Biochemist: Which surface does this antibody Fv cover on its target, an ArsR/SmtB family metalloregulator from Streptomyces?

Target: MDAQQTRAAVAVLKALADPTRFTVLWELGRGERPVGELAELAGVQVAAVSQHLARLRSAGLVVSRREGTRIYYRAAGDHVRALLEDAFLVAGAVADSPGARRRPGPDA

Starting Fv: VH: QVQLVQSGAEVKKPGASVKVSCKASGYTFTDHIMHWVRQAPGQGLEWVGWIKPSVSGTFYAQKFRGRVTMTRDTSISTAYMELSRLRSDDTAVYYCARGQGDSIPSPTVLDPWGRGTLVTVSS VL: QAVLTQPPSVSGAPGQRVTISCTGSSSKNIGFYEVHWYQQLPGTAPKLLIYENNKRPSGVPDRFSGSKSGTSASLAITGLQAEDEADYYCQSVVGMGIEVVFGGGTQLTVL

Computed backbone of the complex, before any changes:
């Protein structure tokens, strides 16, 4: 893997390194949603989610389409969904490791 | 045709463990998350958790965390649910049900369902 | 309290129309996610009846229909028949689509 490929991979991870962007992209993993719905799901203003979506689009992680006056977003492909899924599963495995947390919890 | 064949009824004493099996056929086992749902006599449906068979990833409902373990054996297309430290209110029919795909998050349409395994916990 | 609320029972005479409601506790369940419906005949496992709010699997008669608006979903059964006597469950997801949730169930009696 050359330096350009490494920088590109790191750019993808940096685009996901925000709770709002992770949540927005997670919700797009199963289907299209309009901007207003994503704002409500993420608990932020429409202007803020639009900025997050622009950053995700710049990283190649979402695509959009117009239908009349509405803009709909979706995840760019199955590999994007799989990436978030693995992050979720890895985070769960780390949290369940011996000494990683104090409160009782099941496998995840 | 898609089928989910579950193990037979179990009678257990409080404090024991039970392991229910669910053998899948008619589809690629690792392409679908398997869910477990229970139903106490005369009661509604209660989701227990799921297992993603391709990687053995799991997620359990909060009520069951610490007592339930879901596993699978991909060589025989079989999912398992083990519930420990049984008590009388664990008496229920335990169903396996196939999810729509192997993705998380998924549209969690459950189709088909196994016929259920009655687990009776009595002293 | 309950994430998905259904009436405990409904009844109707043969040939009539009945509806079964499923009301979510917030927009973060029914409002943003699909609703599915299951029929459970006495002594049997649940069977998929309606999926993705309003779609019927092959083999389900068109007298069964589903709808969703806002935080509420509805199952409608027209031309009610004796064999429709069963328990009916709505189902959706919570926890960003990771967790499954069922309504409490509705017992349909055909008079």

Structural biologist: A mostly helical face, where Trp26 and Phe88 lie among charged residues such as Arg30, Glu40 and Glu85. All structures and binding effects here are computed, not measured. Antibody residues carry HC or LC for heavy or light chain, numbered sequentially along each; unprefixed residues are the target's.

Biochemist: Call the best design so far the parent. Could alanine in place of HC Pro107, which grazes Arg30, cost it some grip?

Structural biologist: Yes, the predicted grip loosens greatly, and no reliable pose emerges. So slight a contact doesn't explain that; alanine may alter the shape of this CDR-H3 loop.

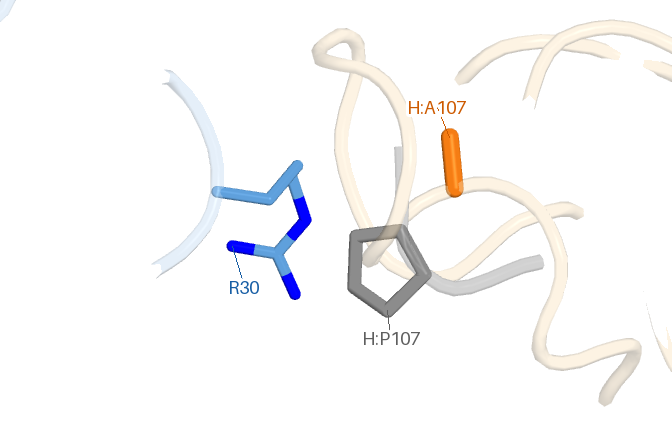
Alanine in place of HC Pro107 near Arg30, with the old side chain gray, the new orange and target residues blue. Dashes in these pictures mark polar contacts in a single prediction; the discussion ignores those that don't recur across predictions.

Biochemist: HC Gly57 brushes Leu89, and LC Ser27 hydrogen-bonds to Glu40. Do isoleucine and arginine in their respective places weaken the interaction?

Structural biologist: Yes, the modelled interaction is far weaker, with no dependable pose. Either larger residue might crowd the interface, but their effects can't be separated.

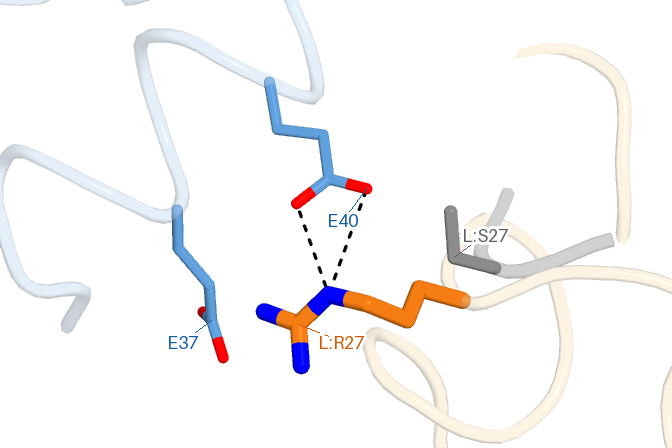
Arginine in place of LC Ser27, with Glu37 and Glu40.

Biochemist: HC Trp50 rests on Phe88, while HC Ile104 contacts Trp26, Glu85 and Leu89. Is a candidate with tyrosine and leucine in their respective places expected to keep, gain or lose binding?

Structural biologist: It is expected to lose a great deal, and has no convincing placement. A smaller ring or different branching could disturb the packing, though neither substitution is isolated.

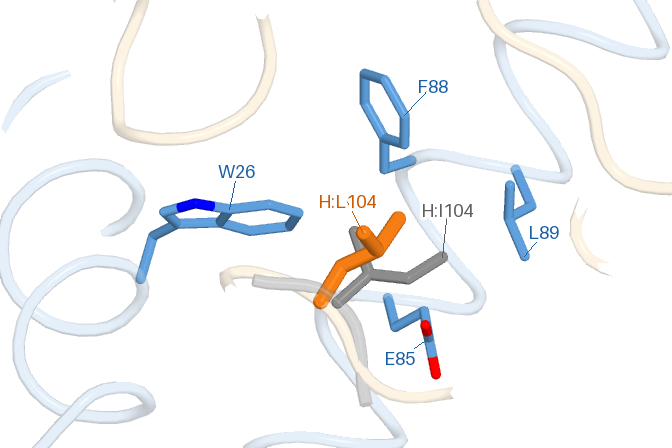
Leucine in place of HC Ile104, with Trp26, Glu85, Phe88 and Leu89.

Biochemist: HC Lys52 forms a salt bridge with Glu85, and HC Pro105 lies against Trp26 and Arg30. Does affinity improve with phenylalanine in place of the lysine and tyrosine in place of the proline?

Structural biologist: No, predicted affinity drops. Tyrosine reaches further, to Gly29, Arg81 and Glu85, and hydrogen-bonds to the Trp26 backbone. But phenylalanine only skims Leu89, and HC Ser103 loses Arg81. Losing the salt bridge may outweigh the gains.

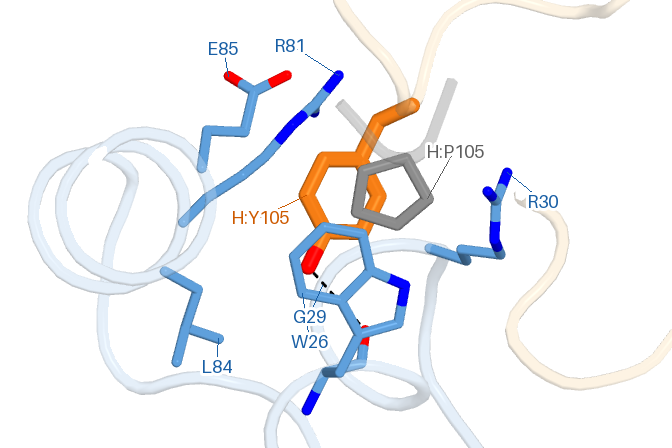
Tyrosine in place of HC Pro105, with Trp26, Arg30, Arg81 and Glu85.

Biochemist: LC Phe32 lies across Glu37, Glu40 and Leu41, and LC Ile98 against Trp26 and Phe88. Do valine and tryptophan in their respective places do anything to binding?

Structural biologist: Yes, they sharply weaken predicted binding, leaving no trustworthy pose. Valine may be too short for its patch, tryptophan too bulky, or both.

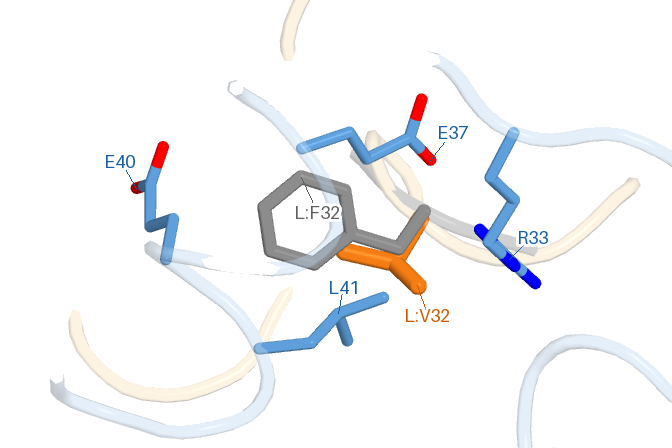
Valine in place of LC Phe32, with Arg33, Glu37, Glu40 and Leu41.

Biochemist: Could glutamine alone in place of HC Ile104, against Trp26, Glu85 and Leu89, cost some grip?

Structural biologist: Yes, the computed grip is much looser, and the pose is uncertain. A polar amide probably suits the greasy surfaces of Trp26 and Leu89 poorly.

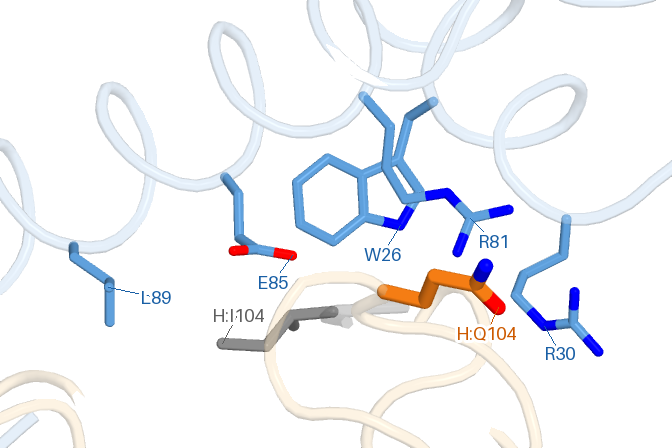
Glutamine in place of HC Ile104, with Trp26, Glu85 and Leu89.

Biochemist: Does phenylalanine in place of HC Pro105, on Trp26 and Arg30, weaken the interaction?

Structural biologist: No, the predicted interaction tightens, and this candidate becomes the parent. The ring keeps both contacts and adds Gly29, Arg81, Leu84 and Glu85. The backbones of HC Ile104 and LC Gly97 gain hydrogen bonds to Arg30, although HC Ser103 lets go of Arg81. The ring probably fills space that proline leaves empty.

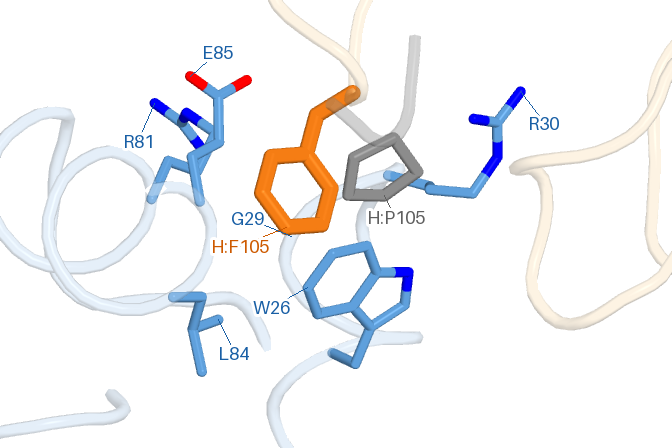
Phenylalanine in place of HC Pro105, with Trp26, Gly29, Arg30, Arg81, Leu84 and Glu85.

Biochemist: HC Thr108 has no lasting target contact. With aspartate in its place, should we expect to keep, gain or lose binding?

Structural biologist: Predicted binding holds about level, so the parent stays. Aspartate makes a salt bridge with Arg30 while the HC Ile104 backbone loses its bond to that residue, perhaps an even trade.

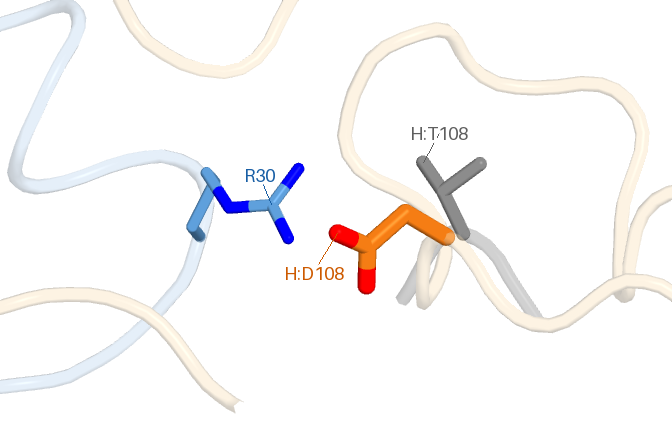
Aspartate in place of HC Thr108, with Arg30.

Biochemist: HC Phe59 leans on Phe88, and HC Phe105 spans the patch from Trp26 to Leu84. Do methionine and histidine in their respective places improve affinity?

Structural biologist: No, computed affinity falls. Methionine still meets Phe88, and histidine hydrogen-bonds to Trp26, Arg30 and Glu85 but loses Leu84. Those bonds may not repay the lost nonpolar packing, though either substitution could be responsible.

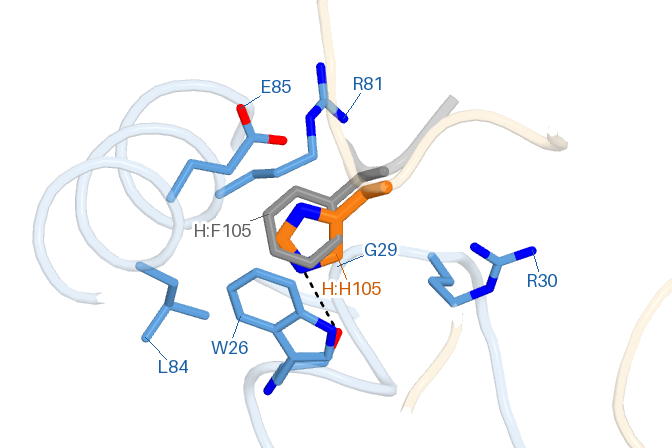
Histidine in place of HC Phe105, with Trp26, Arg30, Leu84 and Glu85.

Biochemist: Take arginine in place of HC Phe59, on Phe88, with lysine in place of HC Ser103, now hydrogen-bonded to Glu85. Does that affect binding at all?

Structural biologist: Yes, it weakens modelled binding. Each new residue scarcely reaches the old partner, and HC Phe105 slips off Glu85. Lost aromatic packing may contribute, and a positive charge near Glu85 evidently doesn't guarantee a salt bridge.

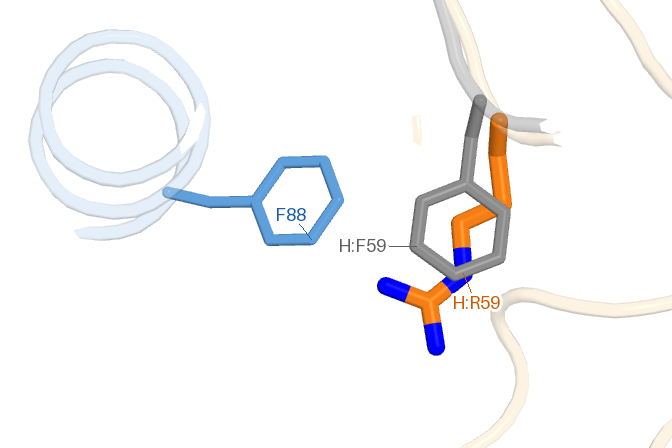
Arginine in place of HC Phe59, with Phe88.

Biochemist: HC Ile104 now sits against Trp26, Glu85 and Phe88, while LC Gly31 has no consistent partner. Could leucine and lysine in their respective places cost some grip?

Structural biologist: No, the predicted grip tightens, and both pass into the new parent. Leucine preserves isoleucine's contacts, and lysine forms a salt bridge with Glu40. Arg30 gains a bridge to LC Glu34 and loses its bond to LC Gly97. The added charge pairs plausibly help, but neither substitution can take sole credit.

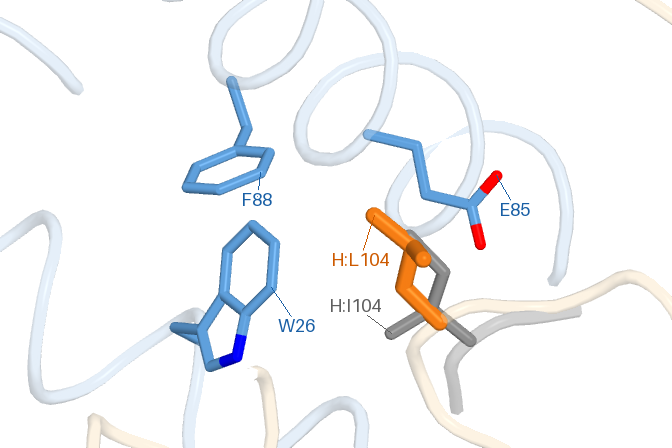
Leucine in place of HC Ile104, with Trp26, Glu85 and Phe88.

Biochemist: HC Phe105 and LC Ile98 both touch Trp26, the former also reaching Leu84 and the latter Phe88. Do glutamate and tryptophan in their respective places weaken the interaction?

Structural biologist: Yes, severely in the prediction, with no credible pose. Burying a charge could be costly, and tryptophan may again be too large.

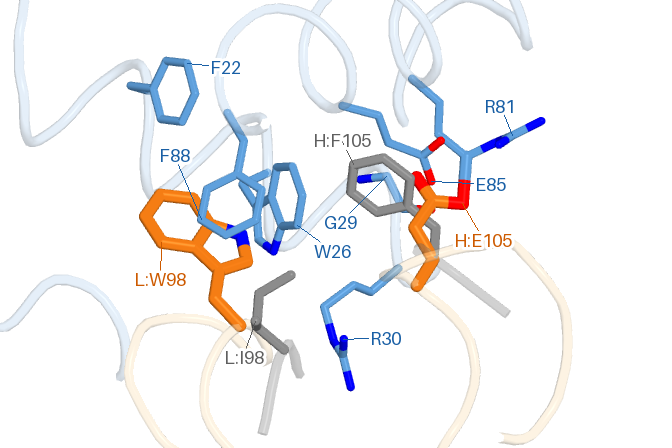
Glutamate in place of HC Phe105 and tryptophan in place of LC Ile98, with Trp26, Arg30, Arg81 and Phe88.

Biochemist: Consider histidine in place of HC Lys52, which pairs with Glu85 and touches Leu89, plus phenylalanine in place of LC Ile98, on Trp26 and Phe88. Is binding kept, gained or lost?

Structural biologist: A large loss is expected. Phenylalanine retains both partners and HC Val55 picks up Leu89, but histidine makes no stable contact, and LC Glu34 parts from Arg30. The missing salt bridges are a plausible cause, though the ring's bulk may also matter.

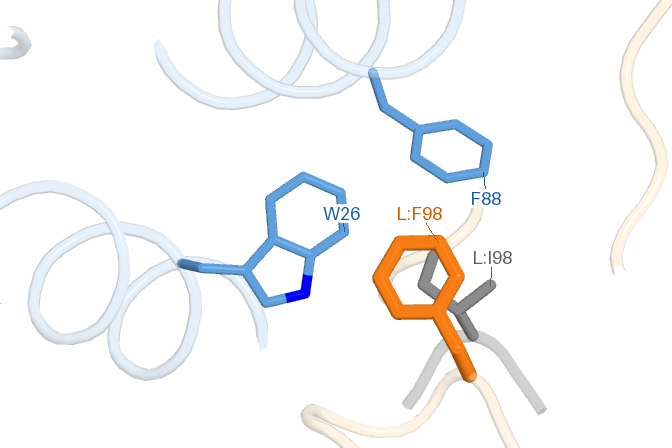
Phenylalanine in place of LC Ile98, with Trp26 and Phe88.

Biochemist: HC Pro107 only grazes Arg30, and HC Thr108 has no regular partner. Do methionine and aspartate in their respective places improve affinity?

Structural biologist: No, predicted affinity is about steady, and the parent stays. Methionine finds no lasting contact, and LC Tyr33 gains Leu41. Aspartate pairs with Arg30 as LC Glu34 releases it, apparently another trade. Proline thus seems dispensable in this setting.

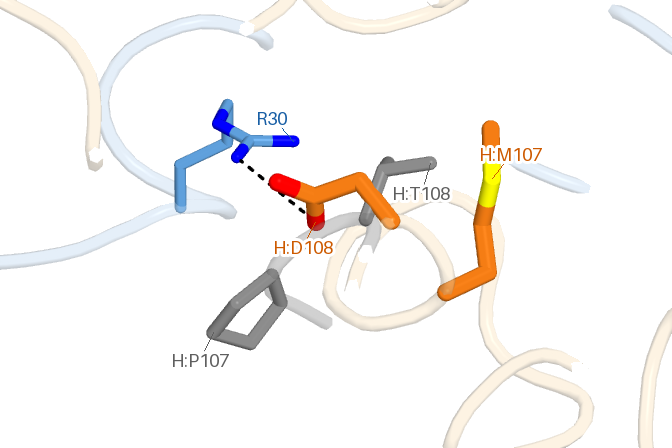
Methionine in place of HC Pro107 and aspartate in place of HC Thr108, with Arg30.

Biochemist: Which design comes out best, and what does this target want?

Structural biologist: The one with phenylalanine in place of HC Pro105, leucine in place of HC Ile104 and lysine in place of LC Gly31. It is predicted to bind far better than the start, with a confidently modelled interface.

Final Fv: VH: QVQLVQSGAEVKKPGASVKVSCKASGYTFTDHIMHWVRQAPGQGLEWVGWIKPSVSGTFYAQKFRGRVTMTRDTSISTAYMELSRLRSDDTAVYYCARGQGDSLFSPTVLDPWGRGTLVTVSS VL: QAVLTQPPSVSGAPGQRVTISCTGSSSKNIKFYEVHWYQQLPGTAPKLLIYENNKRPSGVPDRFSGSKSGTSASLAITGLQAEDEADYYCQSVVGMGIEVVFGGGTQLTVL

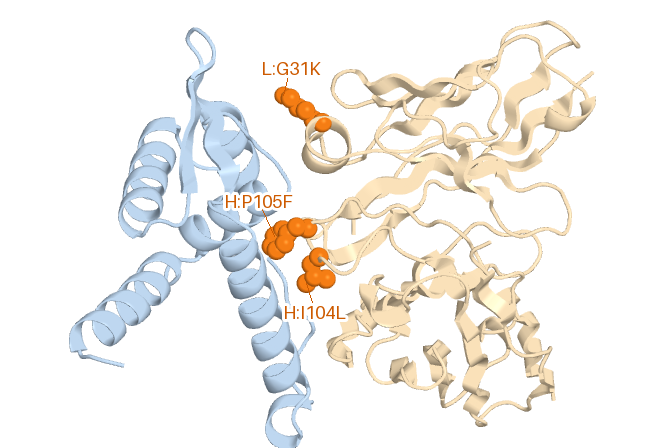
The final complex, with the target pale blue, the binder pale orange and substituted side chains as orange spheres.

Structural biologist: The predictions favor a nonpolar core around Trp26 and Phe88: phenylalanine at HC 105, leucine or isoleucine at HC 104, and the retained HC Trp50, HC Phe59, LC Met96 and LC Ile98. Around it, they favor LC Phe32 against Leu41 and salt bridges from HC Lys52 to Glu85, LC Lys31 to Glu40 and LC Glu34 to Arg30.

They argue against glutamine at HC 104 and alanine at HC 107. From paired substitutions only, they also discourage losing HC Lys52 or the interface aromatics, putting polar residues at HC 105, and placing large rings at LC 98. Another acidic partner for Arg30 brings no predicted gain.